# Nanobody substitutions against a halobacterial PadR regulator

The target is a PadR family transcriptional regulator from Halobacteria, possibly a single domain of the full protein. Its site spans parts of two helices, an adjacent strand and the loops between them, and mixes acidic side chains with nonpolar patches.

Target sequence: MRSDLSAAEVHELRQDVSKFQTRILEILAEEDRYGLAVKRELEDYYGEKVNHGRLYPNLDGLIDYGLVEKSQLDRRTNNYELTDAGRAFVENDLEWQNSHANEDNGGGE

Starting nanobody, 121 residues: QVQLVESGGGLVQAGGSLRLSCAASGFTISTANTWWYRQAPGKEREWVAAISRGKGVTWYADSVKGRFTISRDNAKNTVYLQMNSLKPEDTAVYYCNVRLLEGGVVSDQYWGQGTQVTVSA

This is the structural model for those sequences.
Amino acid sequence: MRSDLSAAEVHELRQDVSKFQTRILEILAEEDRYGLAVKRELEDYYGEKVNHGRLYPNLDGLIDYGLVEKSQLDRRTNNYELTDAGRAFVENDLEWQNSHANEDNGGGE
Amino acid sequence: QVQLVESGGGLVQAGGSLRLSCAASGFTISTANTWWYRQAPGKEREWVAAISRGKGVTWYADSVKGRFTISRDNAKNTVYLQMNSLKPEDTAVYYCNVRLLEGGVVSDQYWGQGTQVTVSA
């Protein structure tokens, strides 16, 4: 942590990847998928609709961060998969975000 | 035309430091996501660190977190890997890799020739 970072700047850095984006990364960690498959997995997870207007900008943001890679599967279908950085992010962040925060206190040191 | 040239490798004792460079030509390095990989003899290539295009958000493999730092100097069109607290298991050929995007889809991928890092016990 650099000493010149303010609390607001630290908060922004922690917001680089949203909870919604983390769920996308978790879905892709199981296997690479085309966009509609990601949408359906999210809907199954949340039990509610996920629209295109939310899904695809979030995928684009993950591509821009270098966590997800998009490739053309055929003329109408794009495939999405985790990069190595995306896989590492999911593995580390899933541990912390499963709300077993007490593991650093209660499970042993 | 597009070229990546790594440099800065060498022989160093455990606990030492090295700084690797990945100099790019034929494109502007800040427009691509850039990756460092390494490969030890007889092992599969292993991801080490990444720096995102644009804002330069950094990501690290667990094995190097806290010891390695990736950075980018846009004026020199170069990405660096600062490696501190080196261990014998860091011995490998280190490669930089970029993936160029068109419309968010990977259009081309380039690798450098690699630079050898050897860490003696």

Numbering is sequential along each chain and follows no antibody scheme. All structures and all effects on binding are computed, not measured.

At the start, the nanobody's CDR2 lies against target Asp64 and Tyr65, and its CDR3 meets target Glu69, Lys70 and Ser71. Binder Trp35, Tyr37 and Trp47 cover the target surface from Thr83 to Ala88. Each step makes one substitution in the reference, meaning the best design so far, and is compared with it.

## Gly54Asp

Binder Gly54, in CDR2, has no stable contact with the target. The predicted effect of aspartate here is positive, and this design becomes the reference. Asp54 makes no stable contact either, so the interface does not explain the gain. Replacing a flexible glycine may help settle the loop.

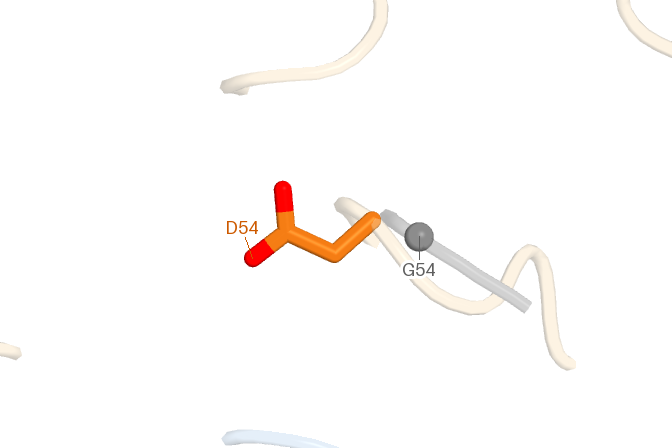
Gly54Asp, with the old side chain in gray and the new in orange; target residues, blue in these close-ups, are too distant to appear. Throughout, dashed lines are the polar contacts of just the one model drawn; the discussion ignores those that don't recur across predictions.

## Val57Leu

Val57 of CDR2 rests against target Tyr65. With leucine, the nanobody is more likely to bind, by the model, and the substitution joins Asp54 in the reference. Leu57 keeps Tyr65 and also reaches target Asp16. Elsewhere, binder Arg53 now packs against Asp64, and Gly103 gains a backbone hydrogen bond to target Lys70. The longer nonpolar side chain probably fills the space beside the tyrosine more completely.

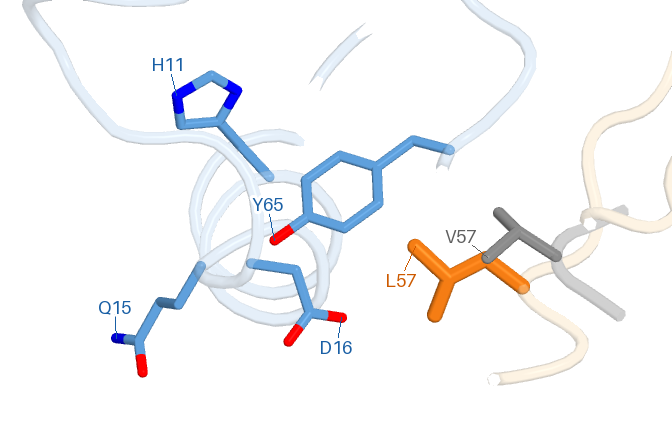
Val57Leu beside target His11, Gln15, Asp16 and Tyr65.

## Val105Ile

In CDR3, Val105 touches target Lys70 and Ser71. Isoleucine leaves predicted binding about the same, so the reference keeps valine. Ile105 contacts Lys70 but no longer Ser71. The two side chains are similarly branched and nonpolar, and the extra carbon seems to add nothing useful.

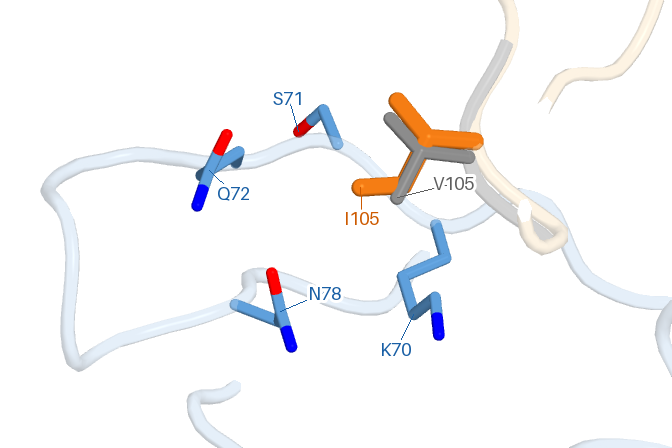
Val105Ile with target Lys70, Ser71, Gln72 and Asn78.

## Trp35Ser

Binder Trp35, in CDR1, lies against target Thr83 and Ala85. Serine has a negative predicted effect and is not kept. Ser35 makes no lasting contact, and the losses spread: binder Asn33 loses a hydrogen bond to the Ile63 backbone, Arg53 its packing on Asp64, and Leu57 its contact with Asp16. The broad indole ring likely both covers this patch and helps seat the neighboring loops.

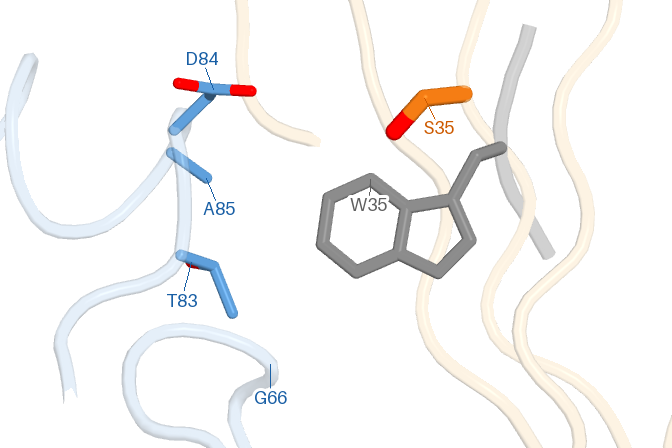
Trp35Ser near target Gly66, Thr83, Asp84 and Ala85.

## Arg53Tyr

Arg53 of CDR2 packs against target Asp64 and forms a salt bridge with it. The tyrosine variant is less likely to bind, by the model, so arginine stays. Tyr53 still packs against Asp64 and hydrogen-bonds to it. Binder Asp54 gains contacts with Asp64 and Tyr65, and Lys55 a hydrogen bond to Tyr65. These additions apparently do not make up for the lost charge pair.

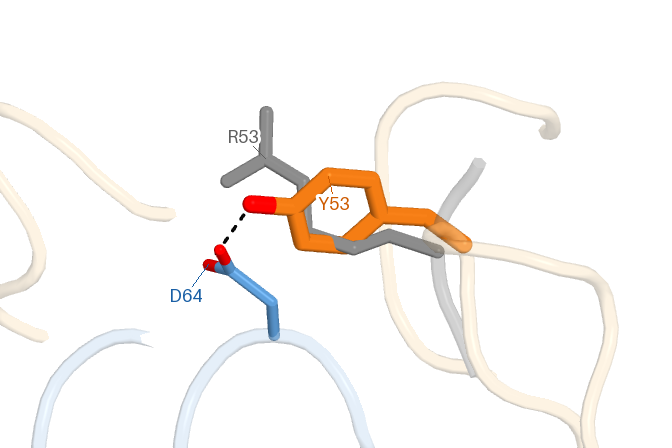
Arg53Tyr facing target Asp64.

## Arg99Tyr

CDR3 residue Arg99 lies against target Glu69, held by a salt bridge. For tyrosine the predicted effect is strongly negative, and the reference is unchanged. No reliable bound arrangement emerges, so new contacts cannot be described. A plausible cause is that a neutral ring cannot balance the glutamate's charge.

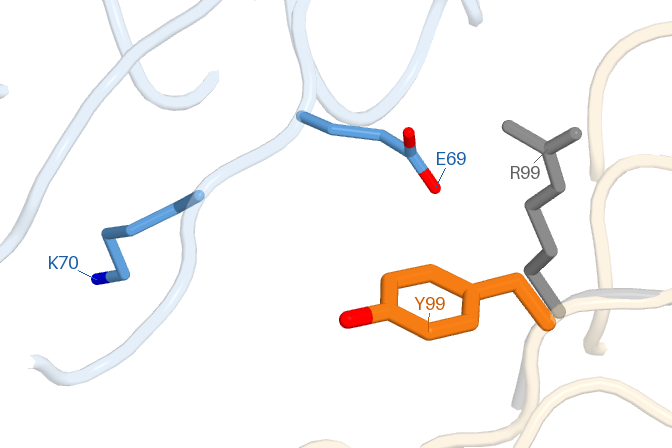
Arg99Tyr overlaid on the reference pose, with target Glu69 and Lys70.

## Asn33Asp

Asn33, in CDR1, hydrogen-bonds to the backbone of target Ile63. By the model, aspartate makes binding much less likely, and it is dropped. The variant cannot be placed on the target with confidence. Aspartate is about the size of asparagine, which points to chemistry: it cannot donate a hydrogen bond to a backbone carbonyl, and it brings negative charge near target Asp64.

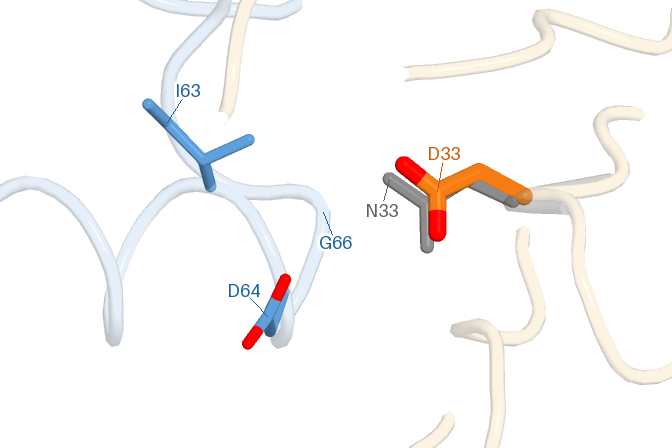
Asn33Asp superimposed on the reference pose, near target Ile63, Asp64 and Gly66.

## Ala50Tyr

Ala50 of CDR2 only grazes target Ala85. Tyrosine has a large negative predicted effect, so alanine remains. The model finds no dependable pose. The light contact of a methyl group need not mean spare room, and a bulky ring here probably holds the two surfaces apart.

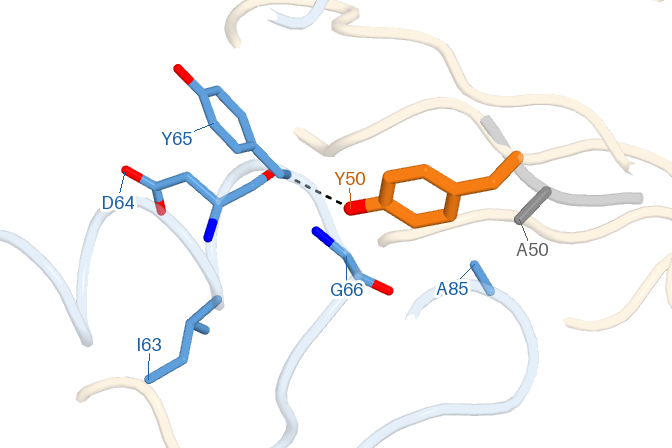
Ala50Tyr with target Ile63, Asp64, Tyr65, Gly66 and Ala85.

## Lys55Asn

Binder Lys55, in CDR2, brushes target Tyr65. The predicted effect of asparagine is negative, and lysine is retained. Asn55 has no persistent contact with the target. So little contact is lost that the cause is uncertain, though the lysine's positive charge may suit the acidic surface nearby.

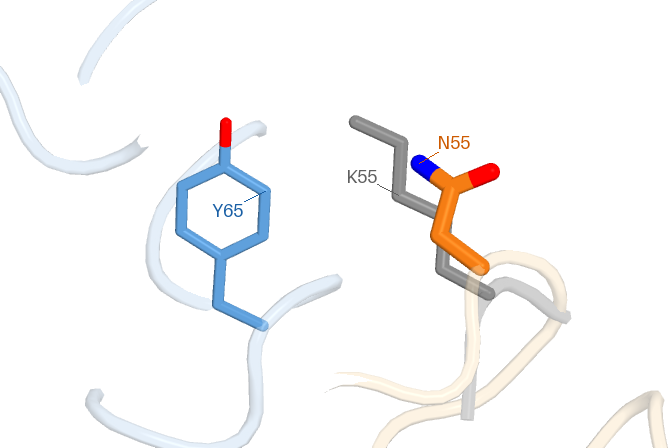
Lys55Asn next to target Tyr65.

## Lys55Leu

The same lysine, with its marginal contact to target Tyr65, now becomes leucine. This variant is less likely to bind, by the model, and the reference stands. Leu55 also just brushes Tyr65, while binder Arg53 loses its packing on Asp64, Leu57 its contact with Asp16, and Gly103 its bond to Lys70. A polar and a nonpolar replacement both fall short, suggesting that lysine's charge or long, flexible reach matters.

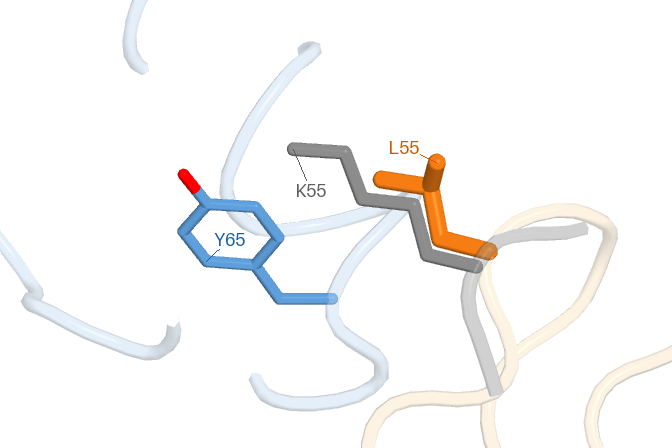
Lys55Leu next to target Tyr65.

## Ser52Asn

Ser52 sits in CDR2 against target Tyr65. Asparagine is not adopted, because its predicted effect is negative. Asn52 keeps Tyr65 and adds a hydrogen bond to the Asp64 backbone. However, binder Asn33 loses its bond to Ile63, Arg53 its packing on Asp64, and Leu57 its contact with Asp16. The larger side chain seems to win one bond by displacing its neighbors.

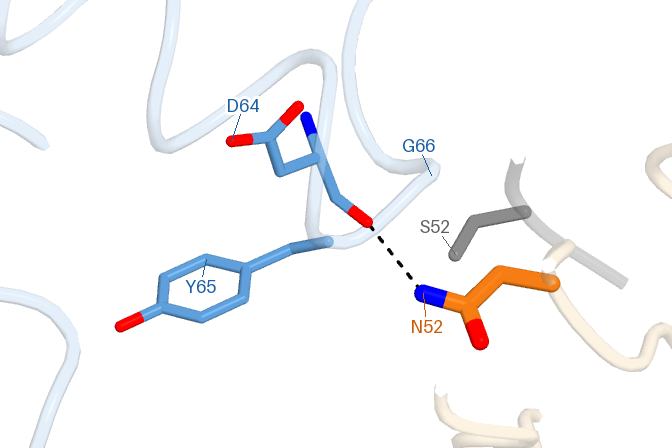
Ser52Asn beside target Asp64, Tyr65 and Gly66.

## Asn33Glu

Glutamate replaces binder Asn33, the hydrogen-bond partner of the target's Ile63 backbone. The predicted effect is sharply negative, and asparagine stays. No trustworthy pose is obtained. Like aspartate, glutamate lacks a side-chain donor and carries negative charge toward Asp64, and its extra length evidently offers no remedy.

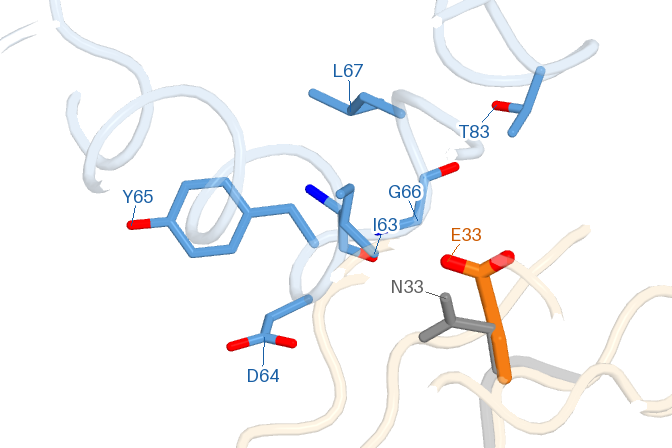
Asn33Glu laid onto the reference pose, with target residues Ile63 through Leu67 and Thr83.

## Arg99Ile

Binder Arg99, which packs and pairs with target Glu69, is changed to isoleucine. The model makes this nanobody far less likely to bind, so it is set aside. Its position on the target is unresolved. Both aromatic and aliphatic replacements fare badly, which suggests that Glu69 needs a long, positively charged partner.

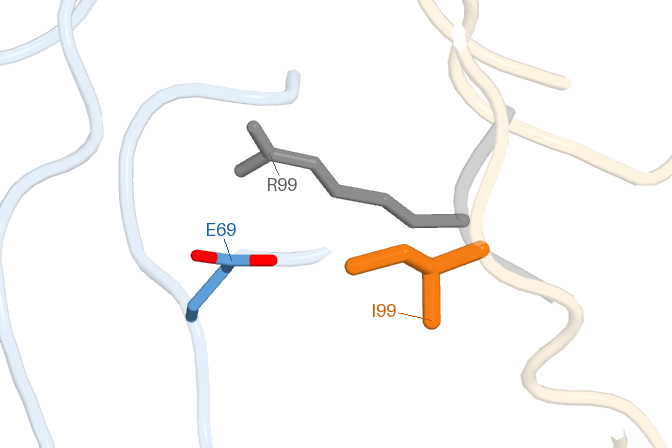
Arg99Ile overlaid on the reference pose, with target Glu69.

## Val106His

Val106 of CDR3 packs against target Glu69 and shares a backbone-to-backbone hydrogen bond with Lys70. Histidine has a strongly negative predicted effect and is not carried forward. His106 preserves both interactions, adds another hydrogen bond to the Lys70 backbone and touches Ile63. Binder Asn33 gains contact with Gly66, while Gly103 loses its bond to Lys70. These contacts do not readily explain so large a drop; the polar ring may fit poorly where valine, which favors an extended backbone, lies along the strand.

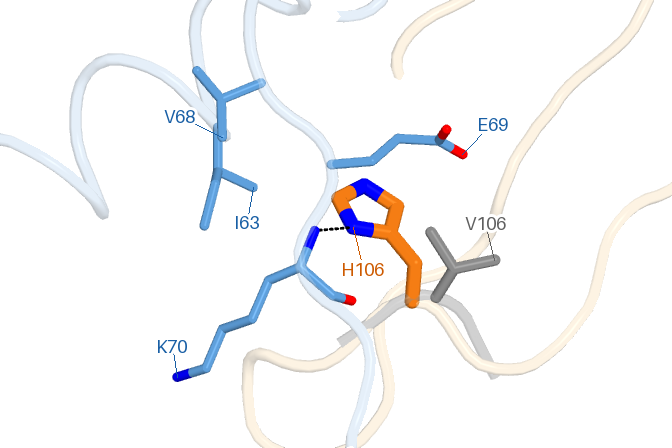
Val106His with target Ile63, Val68, Glu69 and Lys70.

## Asn33Tyr

Here binder Asn33, bonded to the backbone of target Ile63, becomes tyrosine. Binding is much less likely, by the model, and the reference again keeps asparagine. Tyr33 hydrogen-bonds to the backbones of Ile63 and Asp64 and packs against Asp64 and Gly66. Yet packing is lost between binder Arg53 and Asp64, Leu57 and Asp16, and Arg99 and Glu69. Together with the acidic variants, this suggests that the position needs a donor that is both neutral and compact.

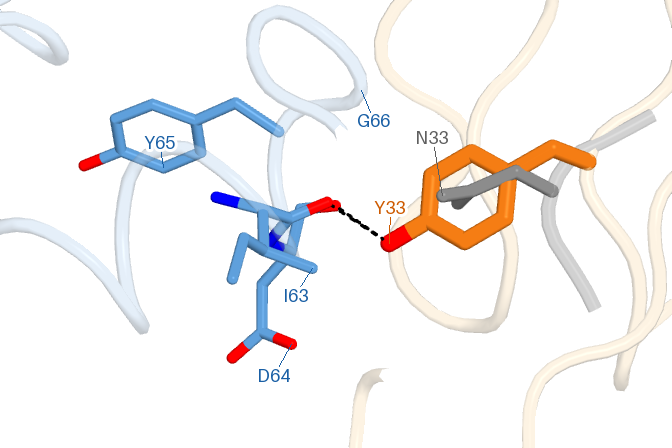
Asn33Tyr against target Ile63, Asp64, Tyr65 and Gly66.

## Leu101Phe

Leu101, in CDR3, makes only faint contact with target Ile63 and Asp64. The predicted effect of phenylalanine is large and negative, so leucine stays. Phe101 packs against Ile63, but binder Asn33 loses its bond to that residue, Arg53 its packing on Asp64, and Gly103 its bond to Lys70. The rigid ring probably crowds a spot on which all three loops depend.

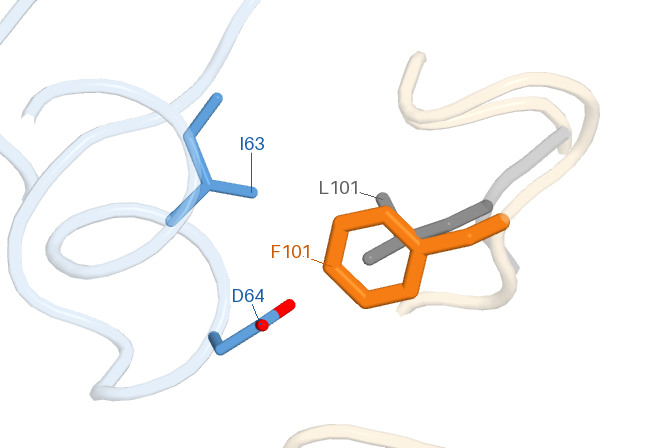
Leu101Phe near target Ile63 and Asp64.

## The resulting design

The best design overall carries Gly54Asp + Val57Leu. By the model it is far more likely to bind than the starting nanobody, although its interface is predicted with only moderate confidence.

Final sequence: QVQLVESGGGLVQAGGSLRLSCAASGFTISTANTWWYRQAPGKEREWVAAISRDKGLTWYADSVKGRFTISRDNAKNTVYLQMNSLKPEDTAVYYCNVRLLEGGVVSDQYWGQGTQVTVSA

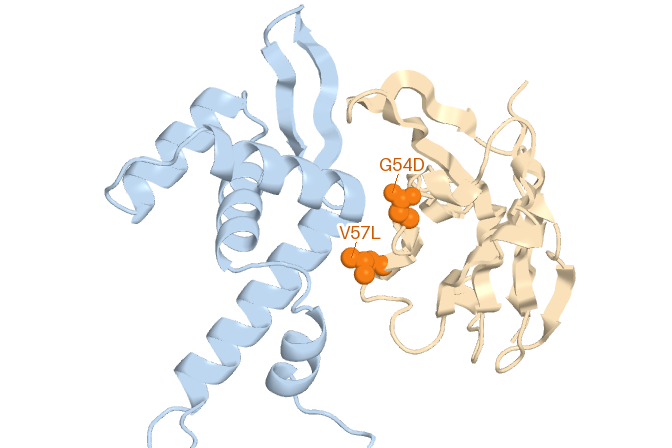
The whole final complex, with the target in pale blue, the nanobody in pale orange and the side chains that differ from the start as orange spheres.

## What the target wants

The predictions favor arginine at binder positions 53 and 99, paired with target Asp64 and Glu69, with position 99 the more sensitive. They also favor asparagine at 33, whose small neutral amide meets the Ile63 backbone. In CDR2, they prefer leucine at 57 against Tyr65 and Asp16, along with aspartate at 54 and lysine at 55, although those two make little or no contact.

Trp35 supplies useful bulk over target Thr83 and Ala85. Binder Tyr37, Trp47 and Trp59 extend this aromatic face but are untested. Also untested is binder Asp62, which hydrogen-bonds to target Asn92 at the start and lies near the like-charged Glu95 in the final design. Along the target strand, the predictions favor valine at 106 and accept valine or isoleucine at 105.

The predictions disfavor removing the positive charges at 53, 55 and 99, placing an acid at 33, or shrinking Trp35. They also disfavor the larger side chains tried at 33, 50, 52, 101 and 106. Several of these add local contacts while disturbing others, so the model appears to reward a fit that keeps all three loops seated together.